Side-chain chemistry of a minibinder against a 4Fe-4S dicluster protein

A surface built largely from loops poses a mixed chemical problem: prolines and other nonpolar residues lie beside charged side chains and exposed backbone, and a binder has to cover the former without stranding the latter away from water. Such a site was presented by a 4Fe-4S dicluster domain-containing protein from Eubacteriales, here paired with a 75-residue minibinder of three helices. All structures and effects on binding were computed with a model, not measured.

Target sequence: MSANKTHPWTILLECRQQIPCDPCTTACKTGAITMEHLTDCPTFHPEKCVGCKLCVAACPGQAIFFQVPDAGDGQATVTFPYEYLPLPVVGQEVSAVDAFGQPVCAAVVDAVEQRPAFDRTALVTLRFPAEYREQVRFLKRLTREVG

Starting binder: GLAEEVMAKYHFVRRMAKHLRKKPKSKAKEEMLAVAKLNLIFMAENIDKLEEYDRAEWRVKYKEVLGMYLEVKNQ

Predicted complex (target, then binder):
């Protein structure tokens, strides 16, 4: 069983820093993200998750991802905050990287979401070959235009 | 590189301070605010090491998040 059977997407909680931090538990309005101790990696309860992505935007450490593990045609998607300028545009081919910034594969920008609830944080969604879904977490920072 | 690290600290403080502004006083809030302060200190210690053309922008960003931090600290 590859994905949550109640919906096609999941939330990846990859906080490893063990610092006092709880914005994700407050951002989540359904109780799908909980923690026992302030310094612990939180626990995800997929049956309570409604896919709003508020936790992705709220995480100060950028350690939370919205993922569609099987998006059809052998592809997956991942959504993450992107905090650099220029922002990518939908349809743009980019270099996908892992959580440590190491190159993984080519990807296409599937969405760029800017909503008031995300508080000036842009959420970027990449579409890429599903075989890389365990690795892809961000995109290689776009180069500033040189005049 | 250093510019990316400074940017990450800026966004950490911005998101954390905004989150904490809404929370009542507690030990947990104080602990999280202390983490935000460490991120501010990193910015303060490293902005002048950046390329000269970046420094003015980063000083503005630092002032913004320092203000947000102090607003929470002084609640």
């Amino acid at each position: 069983m590859s994905a949550n059977k109640t919906h096609p997407w999941t939330i990846l909680l990859e906080c490893r820093q063990q610092i006092p931090c709880d914005p994700c538990t407050t951002a989540c309005k359904t109780g799908a993200i909980t923690m026992e101790h302030l310094t612990d990696c939180p626990t995800f309860h997929p049956e309570k998750c409604v896919g709003c992505k508020l936790c992705v935007a709220a995480c100060p450490g950028q350690a939370i991802f919205f993922q569609v593990p099987d998006a059809g045609d052998g592809q997956a998607t991942v959504t993450f905050p992107y905090e650099y300028l220029p922002l990518p545009v939908v349809g743009q081919e980019v270099s996908a990287v892992d959580a440590f910034g190491q190159p993984v594969c080519a990807a296409v920008v599937d969405a760029v979401e800017q909503r008031p609830a995300f508080d000036r944080t842009a959420l970027v969604t990449l579409r890429f070959p599903a075989e890389y879904r365990e690795q892809v977490r961000f995109l290689k920072r776009l180069t500033r235009e040189v005049g | 590189g250093l510019a990316e690290e400074v940017m990450a600290k800026y966004h950490f403080v911005r998101r954390m301070a905004k989150h904490l502004r809404k929370k009542p006083k507690s030990k947990a809030k104080e602990e999280m605010l202390a983490v935000a302060k460490l991120n501010l200190i990193f910015m303060a210690e490293n902005i002048d090491k950046l390329e000269e053309y970046d420094r003015a922008e980063w000083r503005v960003k630092y002032k913004e998040v320092l203000g947000m931090y102090l607003e929470v600290k002084n609640q």

In the starting complex, the binder's helix 1 ran from target Y84 past P60 to D22, helix 2 lay against the target loop around P20, and helix 3 supplied acidic partners for target arginines. Each variant was made from the parent sequence, the best design up to that point, and compared with it. Residues belong to the binder unless marked as the target's.

Variant 1. R15H with H19F, both in helix 1, was expected to reduce affinity. Histidine at 15 still touched target P60, but lost arginine's salt bridge to target E83 and its hydrogen bond to the target C59 backbone. Phenylalanine at 19 covered target D22, P23 and T26 as histidine had, yet could not hydrogen-bond to D22. Either loss might have been responsible.

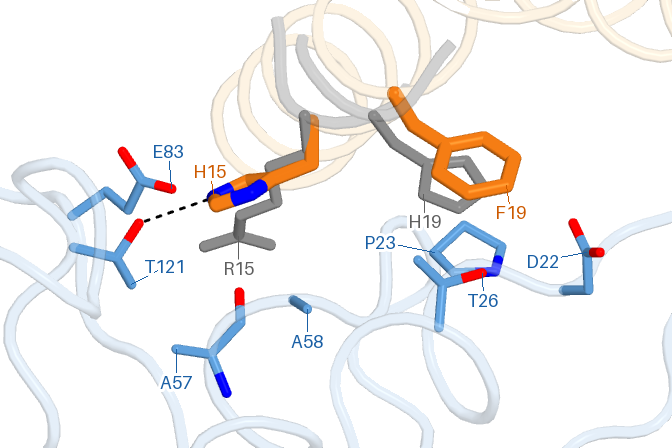
R15H and H19F near target D22, A57 and E83, with old side chains gray, new ones orange and target residues blue. Dashes in these pictures mark polar contacts in a single prediction; the text follows the consensus of the predictions, so the two can differ.

Variant 2. H19M alone was also expected to lower affinity. Methionine touched only target P23, giving up the hydrogen bond to target D22 and the contact with target T26. This suggested that the position suited a ring able to pack and donate a hydrogen bond at once.

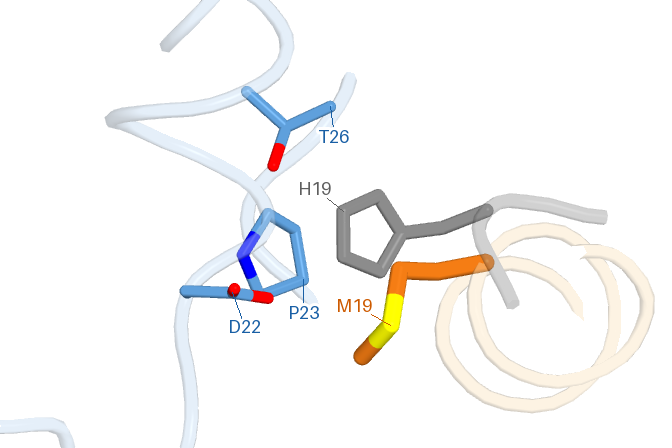
H19M beside target D22, P23 and T26.

Variant 3. R14A, in helix 1, left the expected affinity about unchanged. Arginine had formed a salt bridge with target D119 and bonded to its backbone, while lying close to the like charge of target R120. Alanine made no lasting contact, and the bridge from E64 to target R120 also disappeared. These interactions apparently offered little net benefit, and the parent sequence was retained.

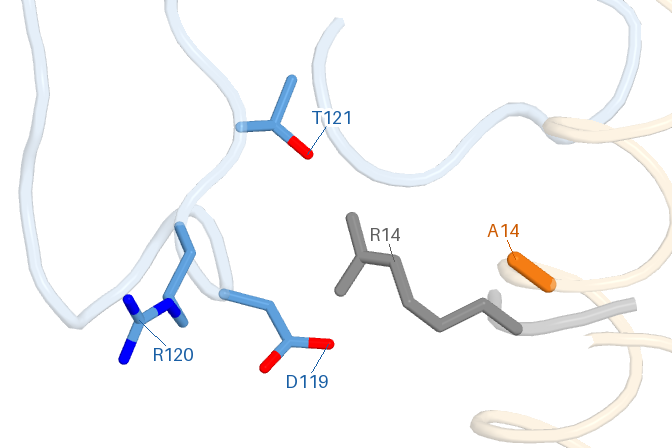
R14A beside target D119, R120 and T121.

Variant 4. For M7L with H11K, both in helix 1, a reduction in affinity was expected. Leucine rested on target Y84 just as methionine had. Lysine at 11 still lay against target E83, but its hydrogen bond went to target Q62, whereas histidine's had gone to E83. The larger change in contacts was thus at 11, although the mutations were not tested apart.

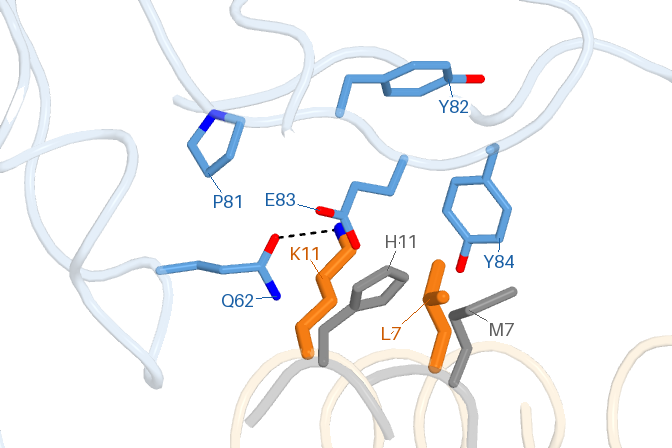
M7L and H11K near target Q62, E83 and Y84.

Variant 5. M32F in helix 2, combined with E64R in helix 3, was expected to reduce affinity, and the model could not place the variant reliably. Methionine had fitted against target P20, C21, D22 and L38, where a rigid ring might have been awkward. The other mutation put a positive charge where glutamate had paired with target R120. Both explanations remained conjectures.

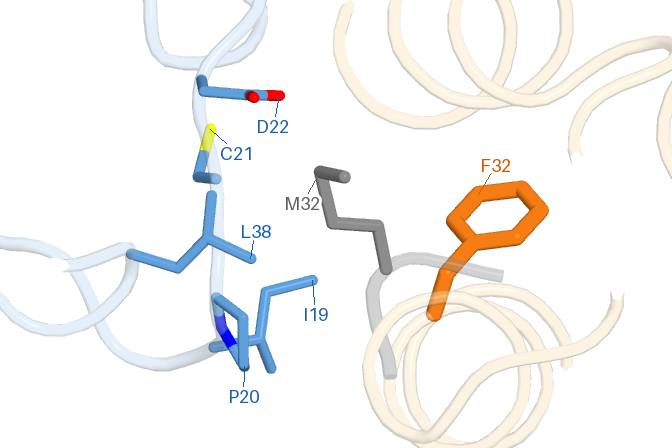
M32F beside target P20, C21, D22 and L38.

Variant 6. M16S with H19K was expected to reduce affinity sharply, again with no dependable binding geometry. In the parent sequence, these helix 1 neighbors together covered target C21, D22, P23 and T26. Serine offered much less nonpolar surface than methionine, and lysine, though complementary in charge to target D22, lacked histidine's ring. The pair may have stripped too much packing from one patch.

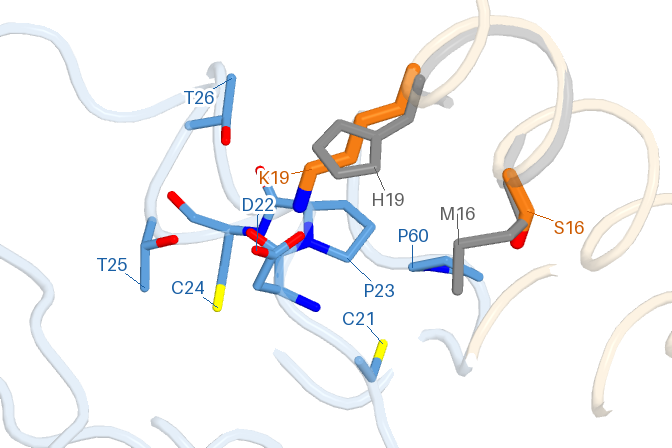
M16S and H19K near target C21, D22, P23 and T26, with the variant overlaid on the earlier design's pose.

Variant 7. R14Y brought no appreciable change in expected affinity. Tyrosine replaced the salt bridge to target D119 with a hydrogen bond, kept the bond to that residue's backbone, and lay against target D119 and R120. As with alanine, the charge at 14 appeared dispensable. The mutation was not adopted.

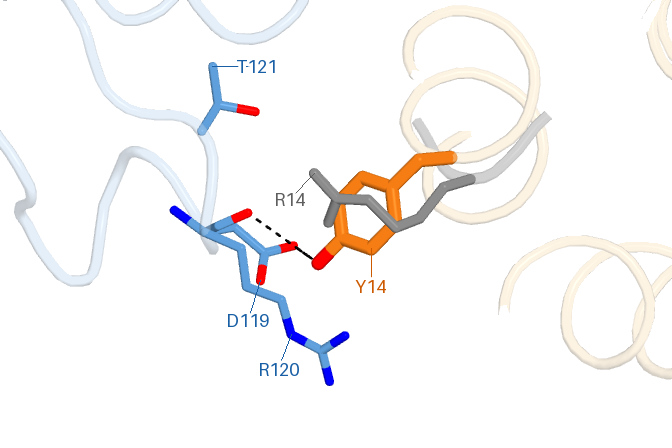
R14Y beside target D119, R120 and T121.

Variant 8. With K18N in helix 1, affinity was expected to stay about level. Lysine's packing and salt bridge with target D119 gave way to a neutral hydrogen bond, and R14 gained a bond to target T121. The ion pair evidently held no clear advantage, and the parent sequence stood.

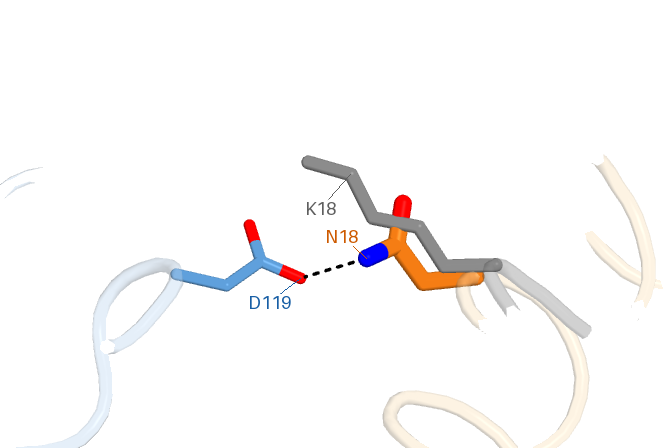
K18N beside target D119.

Variant 9. K18R together with H19W was expected to weaken binding. Arginine preserved lysine's interactions with target D119. Tryptophan spread across target P23, T26, A27 and A58 but no longer engaged target D22. Every substitution at 19 so far had come with lower predicted affinity, and a larger ring did not seem to make up for the missing hydrogen bond.

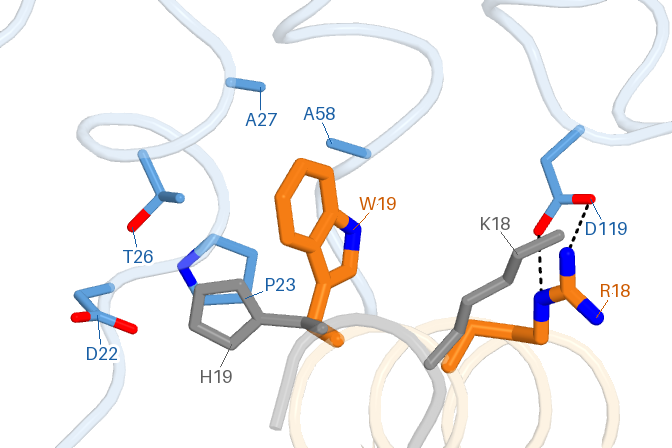
K18R and H19W near target D22, P23, T26, A58 and D119.

Variant 10. K18A with R21K, both in helix 1, was expected to enhance affinity. Alanine gave up the salt bridge and only grazed target D119, while neither residue at 21 held a target contact. Elsewhere, H11 gained a hydrogen bond to the target C59 backbone, M7 reached target E83 and R14 bonded to target T121, although R15 lost its bridge to target E83. The helix may have settled differently, but the mutated residues' own contacts did not explain the gain. Both mutations entered the parent sequence.

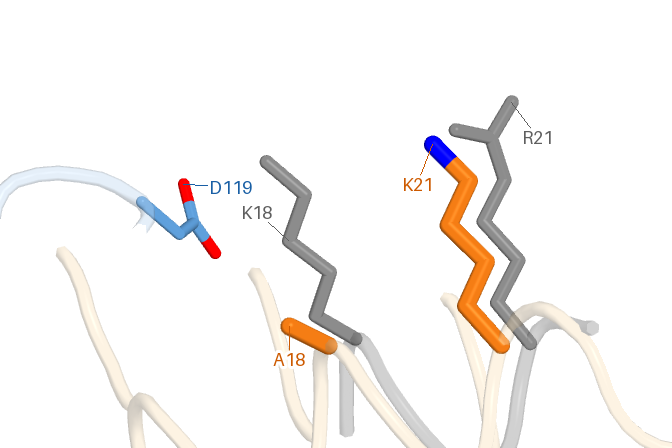
K18A and R21K, shown with target D119.

Variant 11. A large drop in affinity was expected from H11E with F12Y in helix 1, and no trustworthy pose emerged. Histidine had hydrogen-bonded to target E83 and the target C59 backbone; glutamate could not normally donate such bonds and would probably repel E83. Tyrosine added a hydroxyl where phenylalanine had met the nonpolar target I19 and P60. Their separate effects were unknown.

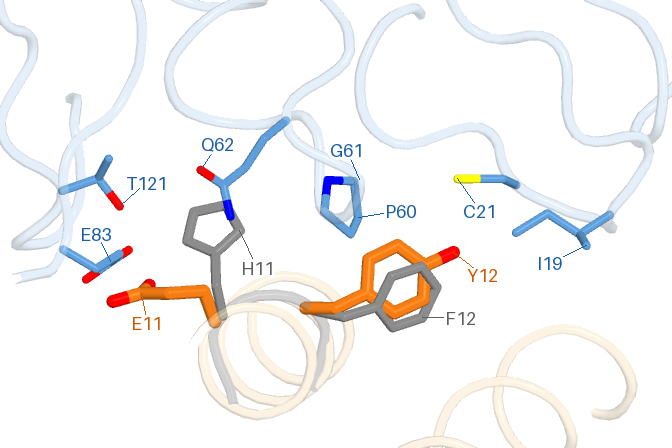
H11E and F12Y near target I19, P60, Q62 and E83, with the variant overlaid on the earlier design's pose.

Variant 12. M7F was expected to be roughly neutral for affinity. Phenylalanine leaned on target E83 and Y84, as methionine did, so an aromatic ring seemed to add nothing over a flexible nonpolar chain. Methionine was kept.

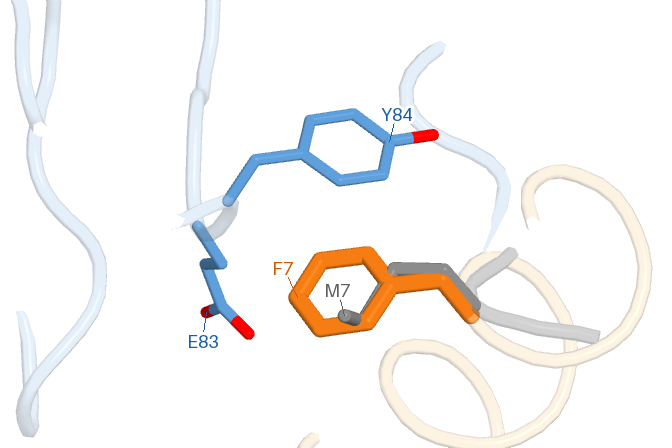
M7F beside target E83 and Y84.

Variant 13. R15K alone was expected to enhance affinity. In the current parent sequence, arginine bonded to the backbone of target A57, F118 and D119 and formed a salt bridge with D119. Lysine lost the target D119 interactions, kept the other backbone bonds and the packing on target P60, and added a hydrogen bond to target T121. Its compact ammonium group plausibly fitted this cluster of oxygen atoms better than a broad guanidinium. K15 was carried forward.

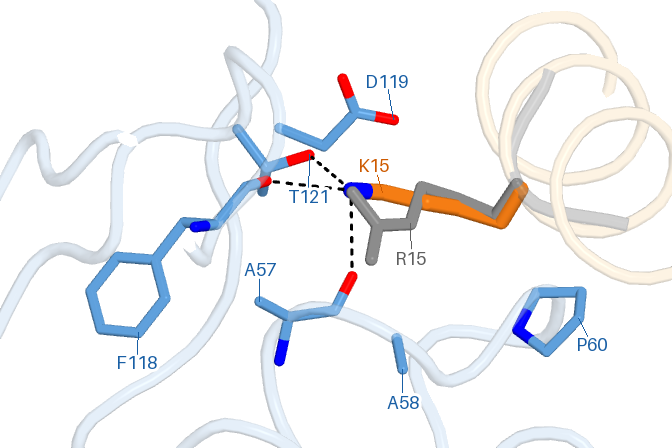
R15K among target A57, P60, F118, D119 and T121.

Variant 14. K15E, paired with D54F in helix 3, was expected to reduce affinity greatly. Glutamate still contacted target P60 and T121, but lost the backbone hydrogen bonds and brought negative charge close to target E83 and D119. Phenylalanine at 54 rested against target R141, with which aspartate had formed a salt bridge. Charge reversal at 15 was the likelier cause, though it was not isolated.

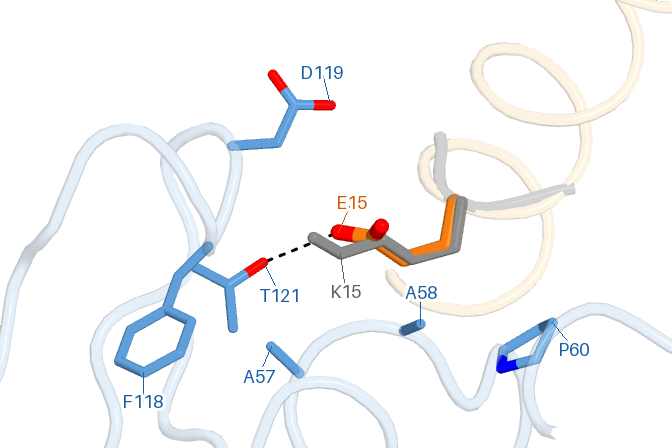
K15E among target A57, P60, F118, D119 and T121.

Variant 15. Y53D, in helix 3, made little difference to expected affinity. Tyrosine had only brushed target R144, and aspartate found no stable partner. An acid near target arginines apparently gained nothing without pairing with them, and the mutation was set aside.

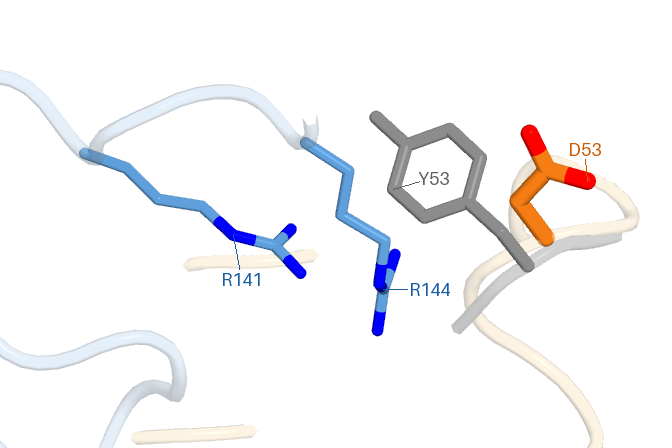
Y53D near target R141 and R144.

Variant 16. R14M with E64W was expected to leave affinity much as it was. R14 had been bridging target E83 and D119, and E64 had paired with target R120; both replacements simply packed against target R120. K15 gained a bond to the target D119 backbone, and K61 one to the target E83 backbone. These contacts may have offset the lost ion pairs. Neither mutation was kept.

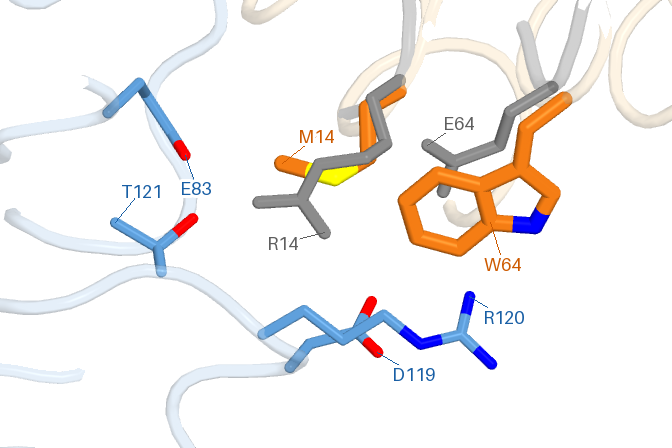
R14M and E64W near target E83, D119, R120 and T121.

Variant 17. Affinity was expected to fall with F12L and E64P. Leucine retained target P60 but no longer reached target I19. Proline lost the bridge to target R120, and E57 lost its bridge to target R144. Since variant 16 had tolerated removal of the acid at 64, reduced packing at 12 or proline's distortion of helix 3 seemed more probable causes.

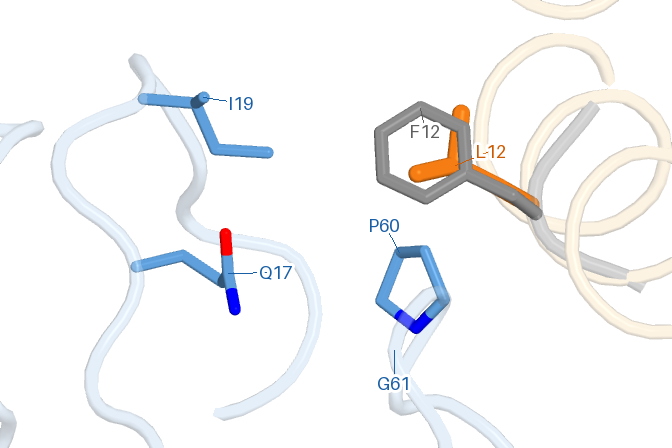
F12L beside target I19 and P60.

Variant 18. K15G with V35F was expected to reduce affinity severely. Glycine abandoned all of lysine's hydrogen bonds and its packing on target P60, and may also have loosened helix 1. Phenylalanine at 35, in helix 2, touched target I19 as valine had. The contacts pointed toward position 15, without excluding a cost from the bulkier ring.

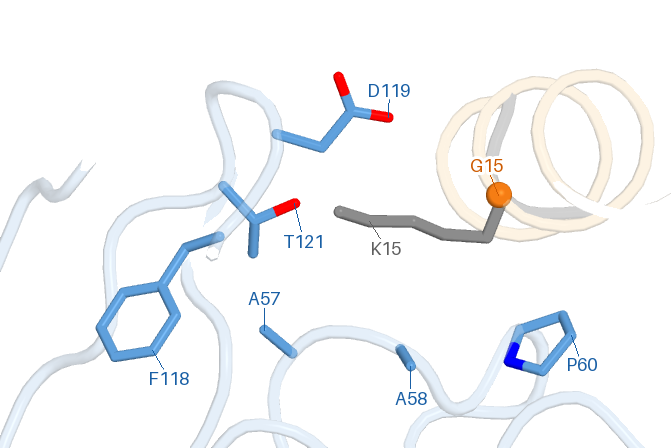
K15G among target A57, P60, F118, D119 and T121.

Variant 19. A8R in helix 1, with K23Y in the following loop, was expected to enhance affinity. Alanine had scarcely reached target P60 and Q62, whereas arginine extended to target F138, an aromatic surface that could suit its long chain and flat cationic tip. Tyrosine exchanged lysine's salt bridge with target D22 for packing on target T26. S26 now bonded to target D22, and A28 met target P20 as M32 left it. Broader coverage may have explained the gain, which could not be assigned to either mutation. Both were retained.

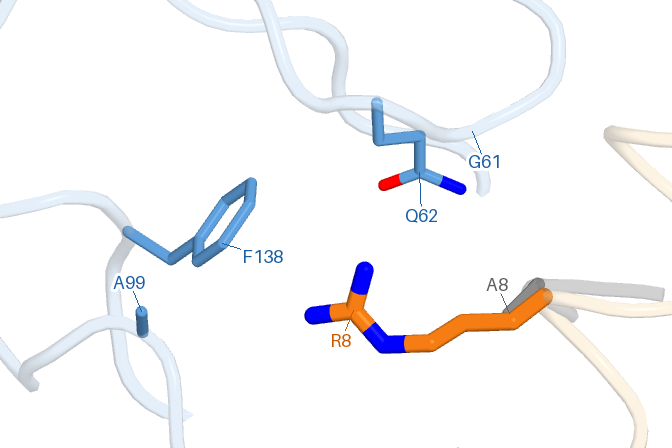
A8R near target Q62, A99 and F138.

Variant 19 was the best design overall, carrying A8R, R15K, K18A, R21K and K23Y. Its interface was modelled with confidence, and its expected affinity was far above that of the starting binder.

Final binder: GLAEEVMRKYHFVRKMAAHLKKYPKSKAKEEMLAVAKLNLIFMAENIDKLEEYDRAEWRVKYKEVLGMYLEVKNQ

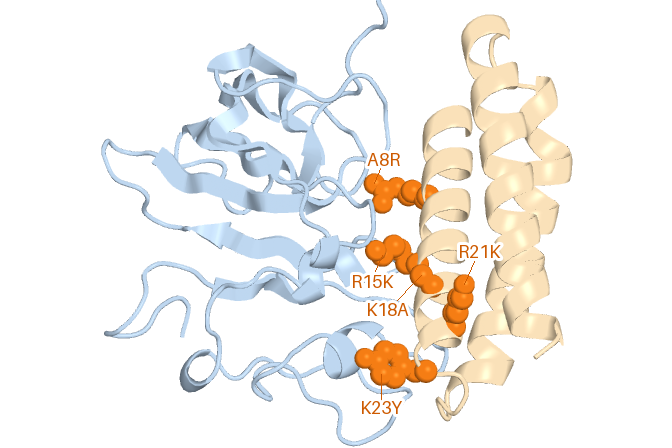
The final complex, with the target pale blue, the binder pale orange and side chains that differ from the start as orange spheres.

The predictions favored an interface carried by helix 1, around target P60. The clearest preferences were for lysine at 15, donating hydrogen bonds to the target A57 and F118 backbone and to target T121, and for histidine at 19, combining a bond to target D22 with packing on target P23 and T26. Paired mutations gave less certain support to histidine at 11 beside target C59 and E83, phenylalanine at 12 on target P60, and methionine at 16 and 32 near target C21 and P23. At the edges, arginine at 8 and tyrosine at 23 were favored together, as were alanine at 18 and lysine at 21.

Salt bridges from 14, 18 and 64 appeared optional, and position 7 accepted either methionine or phenylalanine against target Y84. The predictions argued against replacing H19 and, with the caution due to paired mutations, against acids at 11 or 15, glycine at 15, smaller side chains at 12 or 16, and proline within helix 3. Overall, they favored well-placed hydrogen-bond donors flanked by nonpolar packing over the accumulation of ion pairs.